An aspartate in a loop of the target, an MPN domain-containing protein from Novosphingobium, stands out at this site: the starting nanobody surrounds it with arginine, tyrosine and tryptophan. Every structure and binding effect described here is predicted by computation, not measured.

Target sequence: MVLFLTGEGLFLAEDTHVGTRQSTCELPLRRTVRRAFDLDARRLVLAHNHPSGDPTPSADDIQSTRTFRQVMAALEFNLDDHFVVARGGIFSMSDNGLI

Starting nanobody: QVQLVESGGALVQPGGSLRLSCAASGFNSGTLIERWYRQAPGKEREWVAGISPDGSFISYEDSVEGRFTISRDDARNTVYLQMNSLKPEDTAVYYCTKLVRSYDTGEWYEYWGQGTQVTVSS

Computed backbone of the complex, before any changes:
């Protein structure tokens, strides 16, 4: 899931990544960048689920999120957070210092 | 050289208690996500518990919640799993895992220990 927001945090759109059931997040970077420009978004929020029940991110989740954040920052978008959602809870990468 | 060494696995009777330890060396614990997984014979590994770097986020798999407690001692670079009210279904090899950021590369890596055997049997 990608949430697109204005600079003030007002909702613009939500894009859902259909067909992903894996414990690892796949970020469609090019499509997301295009969408952000089309909406004139300024802030983004990511979320994905872990069917395993483990709410903590994998190393791959963290690395892909940090890469995504770097690309977004270079294009003057802000990635506010990435949440991992599982039966064990909801984990904020930002609140835990991972991004 | 990152190393994870689990200890504390034993044979215990149903209703008993054990404390597992995961001693770690070669990395900074301030940014570590720590987890316990287990694998019973012939089954896939399953997540048991996790704890965030500052200890503010703690979570458990449903079947162990209320019986198991994860904790950490940053001064000793050690994470614990206190297991109470043990059941035969808890029989498994228990693995600690750590998510570690390398000082040299800035990249994140997932490390696993070799495991410690817990057997709950009459």
């Amino acid at each position: 899931m990608v949430l697109f927001l204005t600079g003030e945090g007002l909702f613009l759109a939500e894009d859902t990544h259909v067909g992903t059931r894996q414990s690892t997040c796949e970020l469609p970077l090019r499509r997301t960048v295009r969408r952000a420009f089309d909406l004139d978004a300024r802030r983004l929020v990511l979320a994905h689920n872990h069917p395993s029940g483990d709410p903590t991110p994998s190393a791959d989740d963290i690395q892909s999120t940090r890469t995504f954040r770097q690309v977004m920052a270079a294009l003057e978008f802000n990635l506010d957070d990435h949440f991992v959602v599982a039966r064990g809870g909801i984990f904020s990468m930002s609140d835990n210092g991972l991004i | 050289q990152v190393q994870l060494v689990e200890s504390g696995g034993a044979l215990v009777q149903p209703g008993g208690s054990l404390r597992l330890s995961c001693a770690a060396s070669g990395f900074n614990s301030g940014t570590l996500i720590e987890r316990w997984y287990r694998q019973a014979p012939g089954k896939e590994r399953e997540w048991v518990a996790g704890i965030s770097p500052d200890g503010s986020f703690i979570s458990y798999e449903d079947s162990v919640e209320g019986r198991f407690t994860i904790s950490r001692d940053d001064a000793r670079n050690t994470v614990y799993l206190q297991m109470n009210s043990l059941k035969p279904e808890d029989t498994a090899v228990y693995y600690c895992t750590k998510l570690v950021r390398s000082y040299d590369t800035g990249e994140w890596y997932e490390y696993w220990g070799q495991g410690t055997q817990v057997t709950v049997s009459s």

Numbering runs sequentially along each chain, not by an antibody scheme. The aspartate is target Asp54, which forms a salt bridge with binder Arg35, hydrogen-bonds to binder Tyr37 and rests against binder Trp47. Nearby, CDR3 lies along a target helix bearing Ala59, Ile62, Gln63 and Arg66. Each variant is made from the best design so far, called the parent, and all edits are in the binder.

## Variant 1

With G30R and L99V, computed binding goes up. In CDR3, Leu99 touches target Ser58, Ala59 and Ile62, whereas the shorter valine reaches only Ala59. CDR1 position 30 has no stable partner before or after. Elsewhere, binder Tyr37 and Trp47 engage target Asp54 more fully, and binder Leu32 takes over from Ile33 against target Leu98. A smaller residue at 99 may let the nanobody settle differently, though neither edit is isolated. Both carry forward.

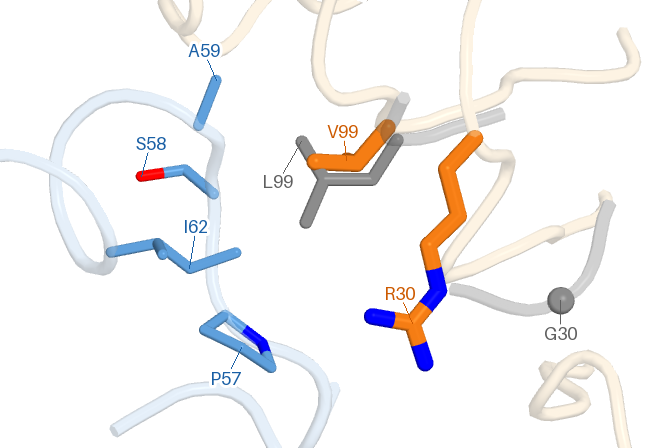
L99V and G30R with target Pro57, Ser58, Ala59 and Ile62, showing old side chains in gray, new ones in orange and target residues in blue. These views use one predicted model apiece and draw its polar contacts as dashes; the description keeps to bonds found in a majority of the models.

## Variant 2

I33W with E107D leaves computed binding about level. In CDR1, tryptophan keeps the contacts of Ile33 with target Thr56 and Pro57, reaches Ile62, Phe91 and Leu98, and hydrogen-bonds to the Pro57 backbone. CDR3 residue 107 grazes target Gln63 either way. Binder Leu32, Trp47 and Phe57 each give up an interaction, which may cancel the gain. The parent stays.

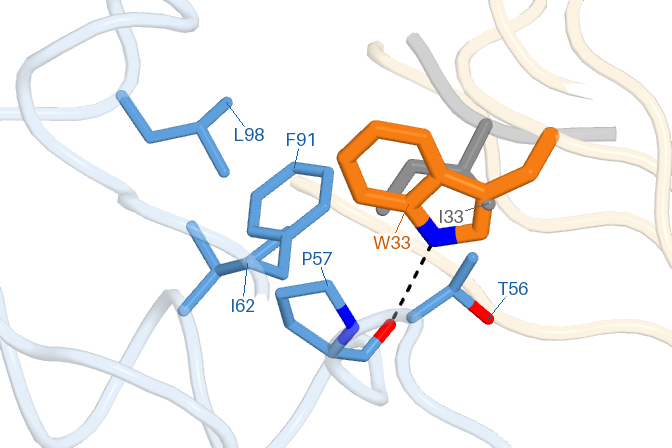
I33W among target Thr56, Pro57, Ile62, Phe91 and Leu98.

## Variant 3

R30I plus I33Y is far inferior by the score, and no reliable complex is predicted. In the parent, Arg30 has no lasting contact, while Ile33 sits against target Thr56 and Pro57. Tyrosine may fit poorly there, but size alone is an unlikely reason, since tryptophan is tolerated.

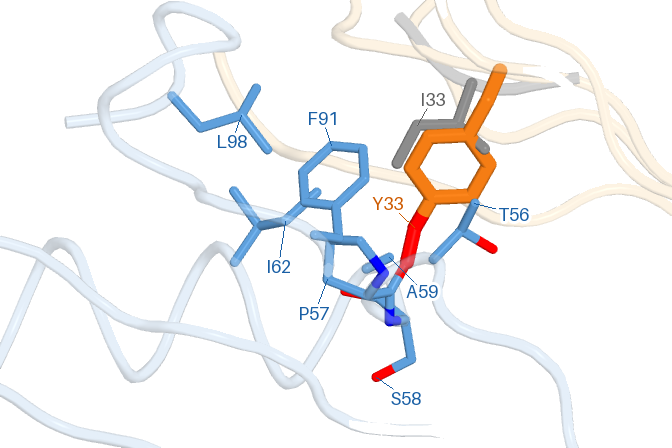
I33Y near target Thr56, Pro57, Ile62 and Phe91.

## Variant 4

R35W and S52L send computed binding sharply down, leaving the nanobody's placement uncertain. Besides pairing with target Asp54, CDR1 Arg35 hydrogen-bonds to target Thr56 and the Pro57 backbone, a network that neutral, rigid tryptophan is unlikely to reproduce. CDR2 Ser52 only brushes target Asn96, so the arginine is the likelier loss.

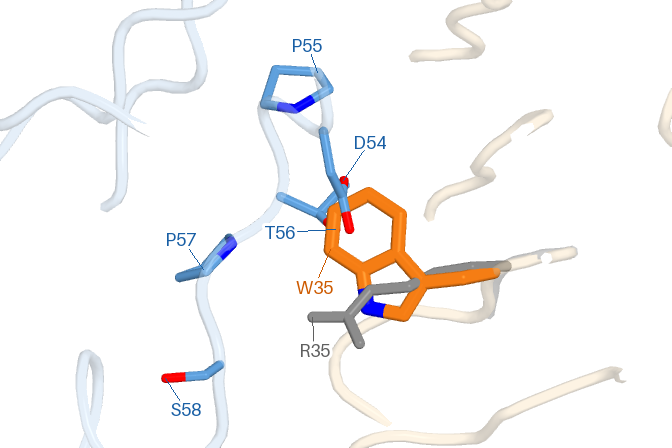
R35W laid onto the parent's pose, with target Asp54 through Ser58.

## Variant 5

The pair I33K and W108D is far inferior by the score, with no dependable binding geometry. Lysine brings charge to the packing site on target Thr56 and Pro57. Aspartate removes a CDR3 ring that covers target Ala59, Ile62, Gln63, Arg66 and Leu98. This variant cannot separate the two effects.

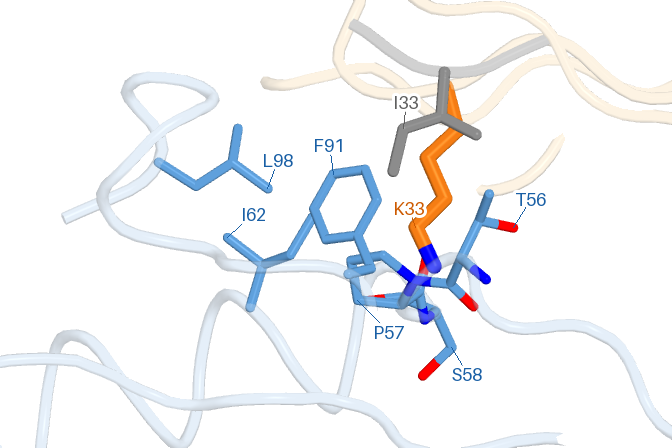
I33K superimposed on the parent's pose, near target Thr56, Pro57 and Phe91.

## Variant 6

Computed binding goes down steeply with L32Y and V99F, and the predicted arrangement is unreliable. In the parent, CDR1 Leu32 meets target Leu98 and binder Val99 meets target Ala59. Aromatic rings may crowd these spots, which would agree with the result for valine in variant 1.

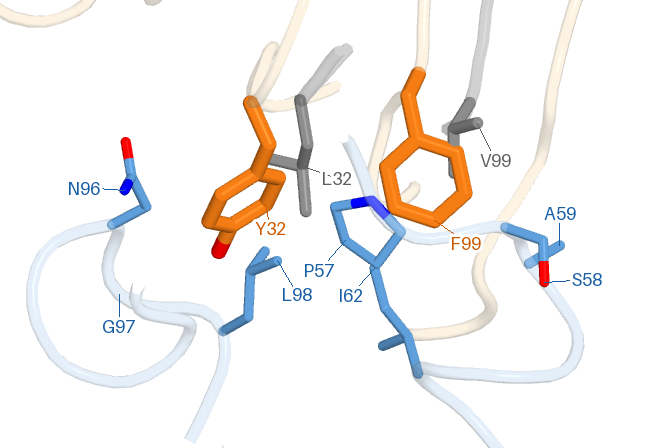
V99F and L32Y with target Ala59, Ile62, Asn96 and Leu98.

## Variant 7

F57D combined with R101S is far inferior by the score and yields no trustworthy complex. CDR2 Phe57 normally lies on target Pro55, Thr56 and Phe91, a largely nonpolar patch ill suited to a carboxylate. Removing CDR3 Arg101 should ease repulsion from target Arg66, but no net benefit appears.

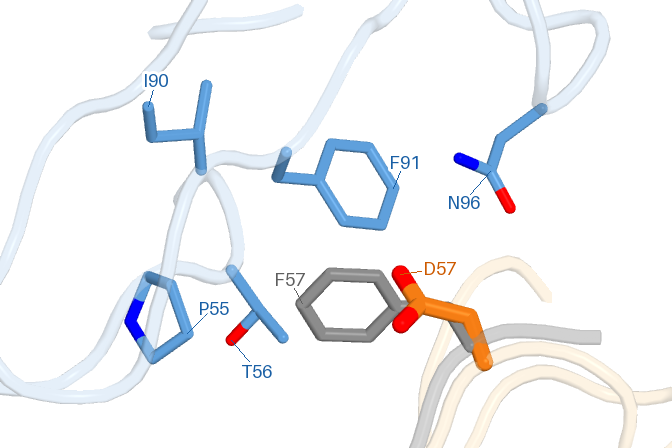
F57D laid onto the parent's pose, beside target Pro55, Thr56 and Phe91.

## Variant 8

After L32I and F57P, computed binding goes down. Isoleucine preserves the contact with target Leu98, but proline loses the phenylalanine's hold on target Pro55, Thr56 and Phe91. Binder Ser59 gains contact with target Gly88, while binder Trp47 loses its hydrogen bond to target Asp54. The missing ring is the more plausible cause.

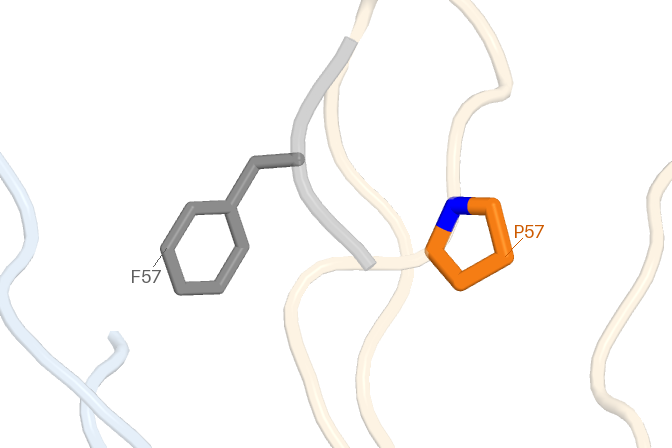
F57P with the parent laid onto the new pose and no target residue near enough to draw.

## Variant 9

R35Q with R101E brings computed binding far down, and the nanobody finds no convincing position. Glutamate could in principle attract target Arg66. Glutamine, however, is shorter than Arg35 and uncharged, so it cannot keep the salt bridge to target Asp54, a loss that probably dominates.

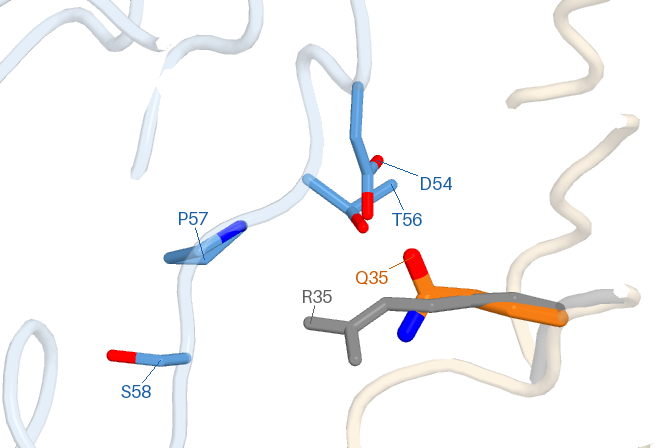
R35Q in the parent's pose, with target Asp54, Thr56, Pro57 and Ser58.

## Variant 10

By the score, R35V plus F57L is far inferior, and its contacts cannot be assigned with confidence. Valine offers no polar group to target Asp54, Thr56 or Pro57. Leucine remains hydrophobic but lacks the flat face that Phe57 presents to target Pro55 and Phe91. Both edits may contribute.

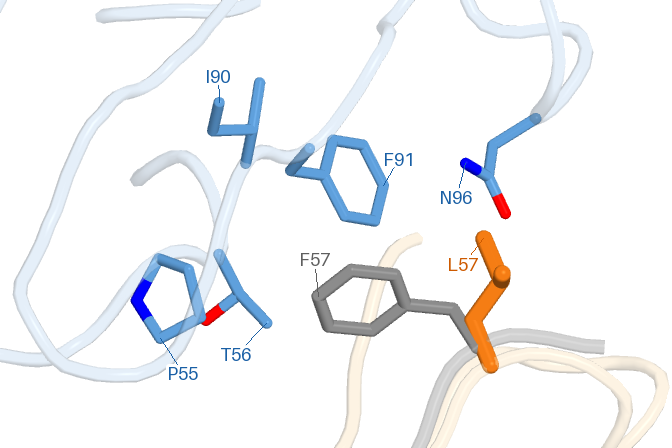
F57L overlaid on the parent's pose, near target Pro55, Thr56 and Phe91.

## Variant 11

F57S and Y109W produce a large drop in computed binding, with no settled complex. CDR3 Tyr109 only skims target Ala59, whereas serine at 57 removes the ring covering target Pro55, Thr56 and Phe91. Lost packing is again a reasonable suspect, although the bulkier residue at 109 could also interfere.

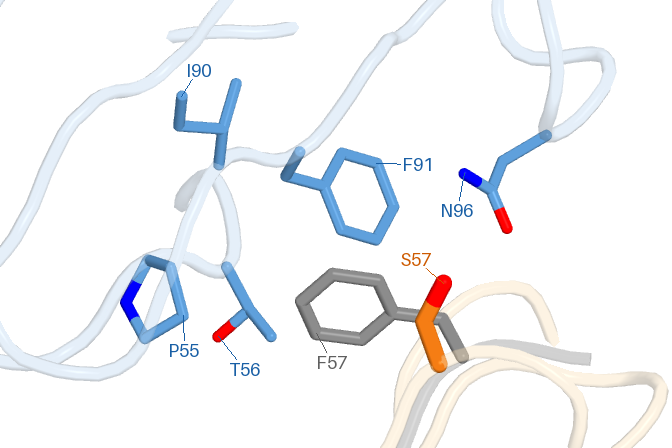
F57S beside target Pro55, Thr56, Ile90, Phe91 and Asn96.

## Variant 12

I33D together with Y109G is far inferior by the score, and its placement is unresolved. Burying aspartate against target Thr56 and Pro57 would cost it favorable contact with water. Glycine gives up only a glancing touch on target Ala59, but may loosen CDR3.

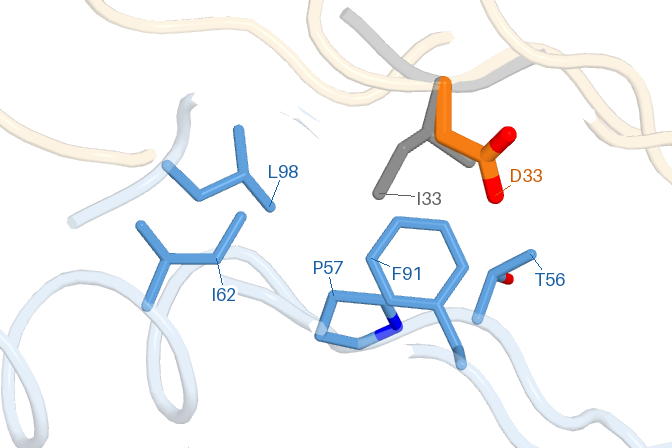
I33D laid onto the parent's pose, with target Thr56, Pro57, Ile62 and Phe91.

## Variant 13

With S52E and G106R, computed binding falls a long way, and no credible complex emerges. The parent's contacts do not explain this well: Ser52 scarcely meets target Asn96, and CDR3 Gly106 has no regular partner. Both positions may lack room for long, charged side chains.

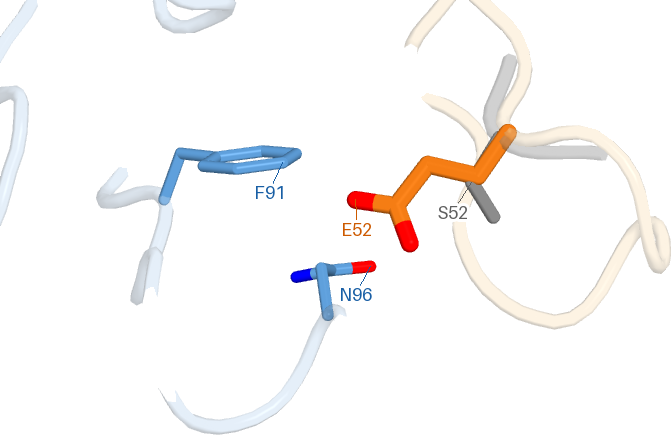
S52E superimposed on the parent's pose, with target Phe91 and Asn96.

## Variant 14

I33R plus S59L is far inferior by the score, without a reliable docking arrangement. Another charged residue replaces the isoleucine on target Thr56 and Pro57, with the same result as lysine and aspartate. Leucine also adds bulk where CDR2 Ser59 lightly touches target Pro55 and Gly88, so the cause may be shared.

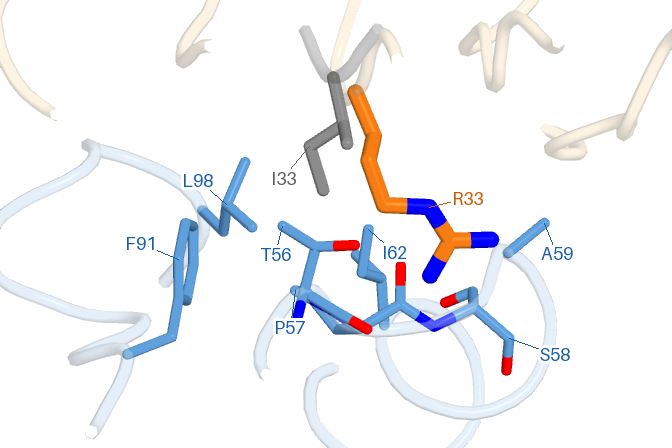
I33R in the parent's pose, near target Thr56, Pro57, Ile62 and Leu98.

## Variant 15

P53A with E107H is superior by the score. CDR2 position 53 has no persistent target contact in either form, and histidine at 107 grazes target Gln63 as glutamate does. The contacts leave the gain unexplained, though a freer CDR2 backbone or the removal of a negative charge might help. This variant becomes the parent.

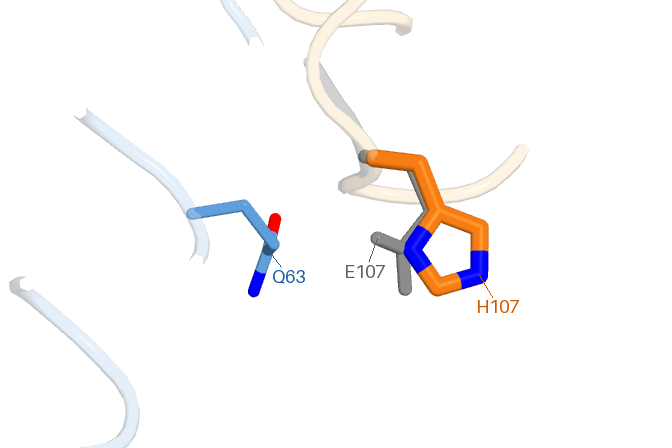
E107H beside target Gln63.

## Variant 16

Y109F and E110F take computed binding far down, leaving the complex ill defined. Both residues sit at the CDR3 edge of the parent's interface, Tyr109 just reaching target Ala59 and Glu110 just reaching Ser58 and Ala59. Such light contacts explain little, but exchanging a carboxylate for a ring is the more drastic change.

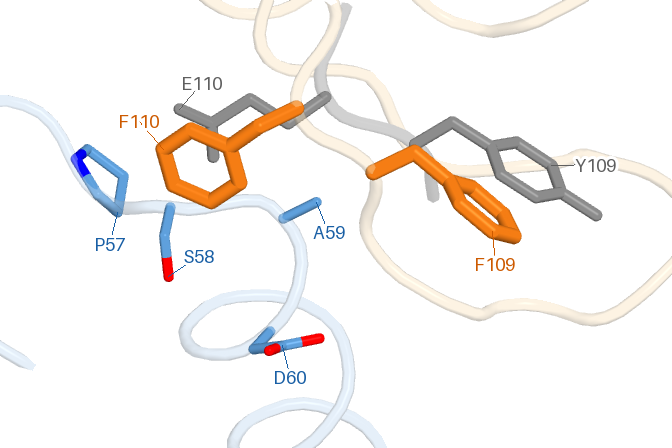
E110F and Y109F laid onto the parent's pose, with target Pro57 through Asp60.

## Variant 17

Computed binding goes up with D54N and W108D. The binder's own Asp54, in CDR2, has no stable contact, whereas asparagine rests on target Asn96 and hydrogen-bonds to the backbone of Asp95 and Asn96. Its amide can donate hydrogen bonds, which a carboxylate cannot.

At 108, aspartate gives up the tryptophan's contact with target Leu98 but stays against Ala59 and Ile62, forms a salt bridge with Arg66 and bonds through its backbone to Gln63. Binder Arg30, Ser52 and Ile33 also gain interactions with target Gly97, Asn96 and Phe91, respectively. Both edits carry forward, and neither can be credited alone. Since W108D also appears in variant 5, I33K looks the likelier problem there, although the parents differ.

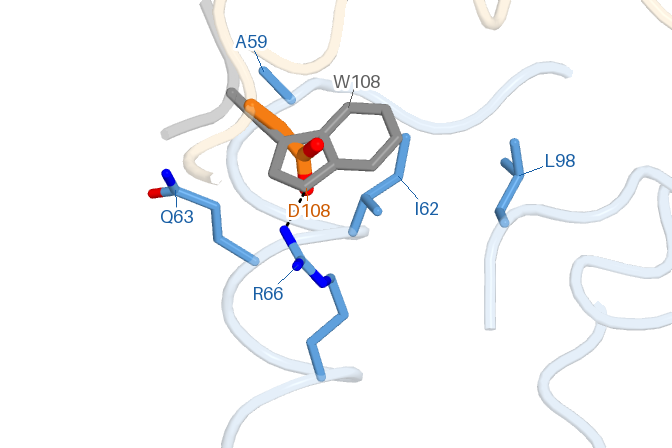
W108D with target Ala59, Ile62, Gln63, Arg66 and Leu98.

## Variant 18

R30E plus I33Y is far inferior by the score. Glutamate loses the hydrogen bond from Arg30 to the backbone of target Gly97. Tyrosine stays on target Thr56 and Pro57 but leaves Phe91. It bonds to the Pro57 backbone while binder Arg35 stops doing so, suggesting competition for the same carbonyl. Binder Asn54 also loses its bond to the target Asn96 backbone. Both I33Y variants also replace Arg30, so the tyrosine's share remains uncertain, and the parent stays.

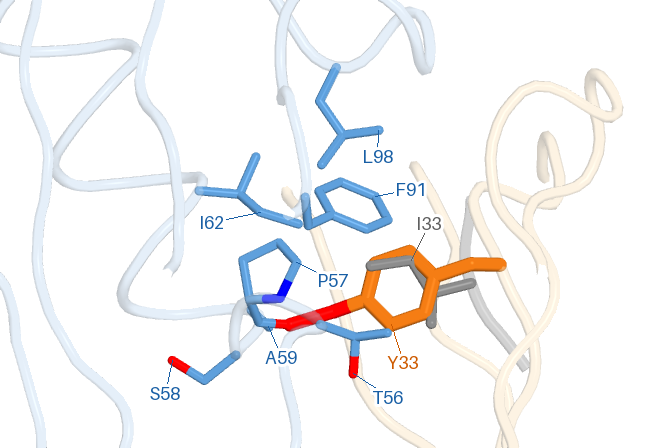
I33Y among target Thr56, Pro57, Phe91 and Leu98.

## The resulting design

Variant 17 is the best overall and far superior to the start by the score. It carries G30R, P53A, D54N, L99V, E107H and W108D.

Final sequence: QVQLVESGGALVQPGGSLRLSCAASGFNSRTLIERWYRQAPGKEREWVAGISANGSFISYEDSVEGRFTISRDDARNTVYLQMNSLKPEDTAVYYCTKVVRSYDTGHDYEYWGQGTQVTVSS

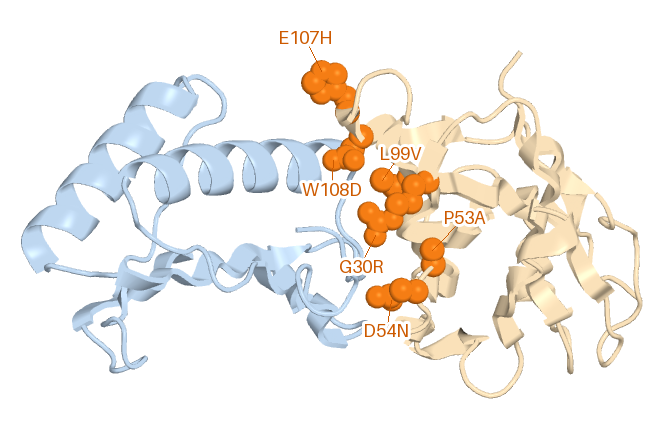
The whole final complex, with the target pale blue, the binder pale orange and side chains that differ from the start as orange spheres.

## What the predictions favor

The predictions favor a polar anchor on target Asp54, with binder Arg35 supplying the charge and framework Tyr37 and Trp47 closing around it. Beside it they favor hydrophobic packing: binder Phe57 on target Pro55, Thr56 and Phe91, binder Ile33 on target Thr56, Pro57 and Phe91, and binder Leu32 on target Leu98. Tryptophan at 33 is tolerated, but its extra contacts bring no evident gain.

Along the target helix, the preferred design puts compact Val99 against target Ala59 and acidic Asp108 opposite target Arg66. The target loop from Asp95 to Gly97 is met by hydrogen-bonding side chains, namely binder Arg30, Ser52, Asn54 and Ser56.

Because the edits come in pairs, the cautions are inferences. The best supported are to avoid replacing binder Arg35, removing the ring at 57, or putting a charge at 33. More tentatively, the predictions disfavor tyrosine at 33, larger side chains at 52, and aromatic bulk at 32, 99 or 110.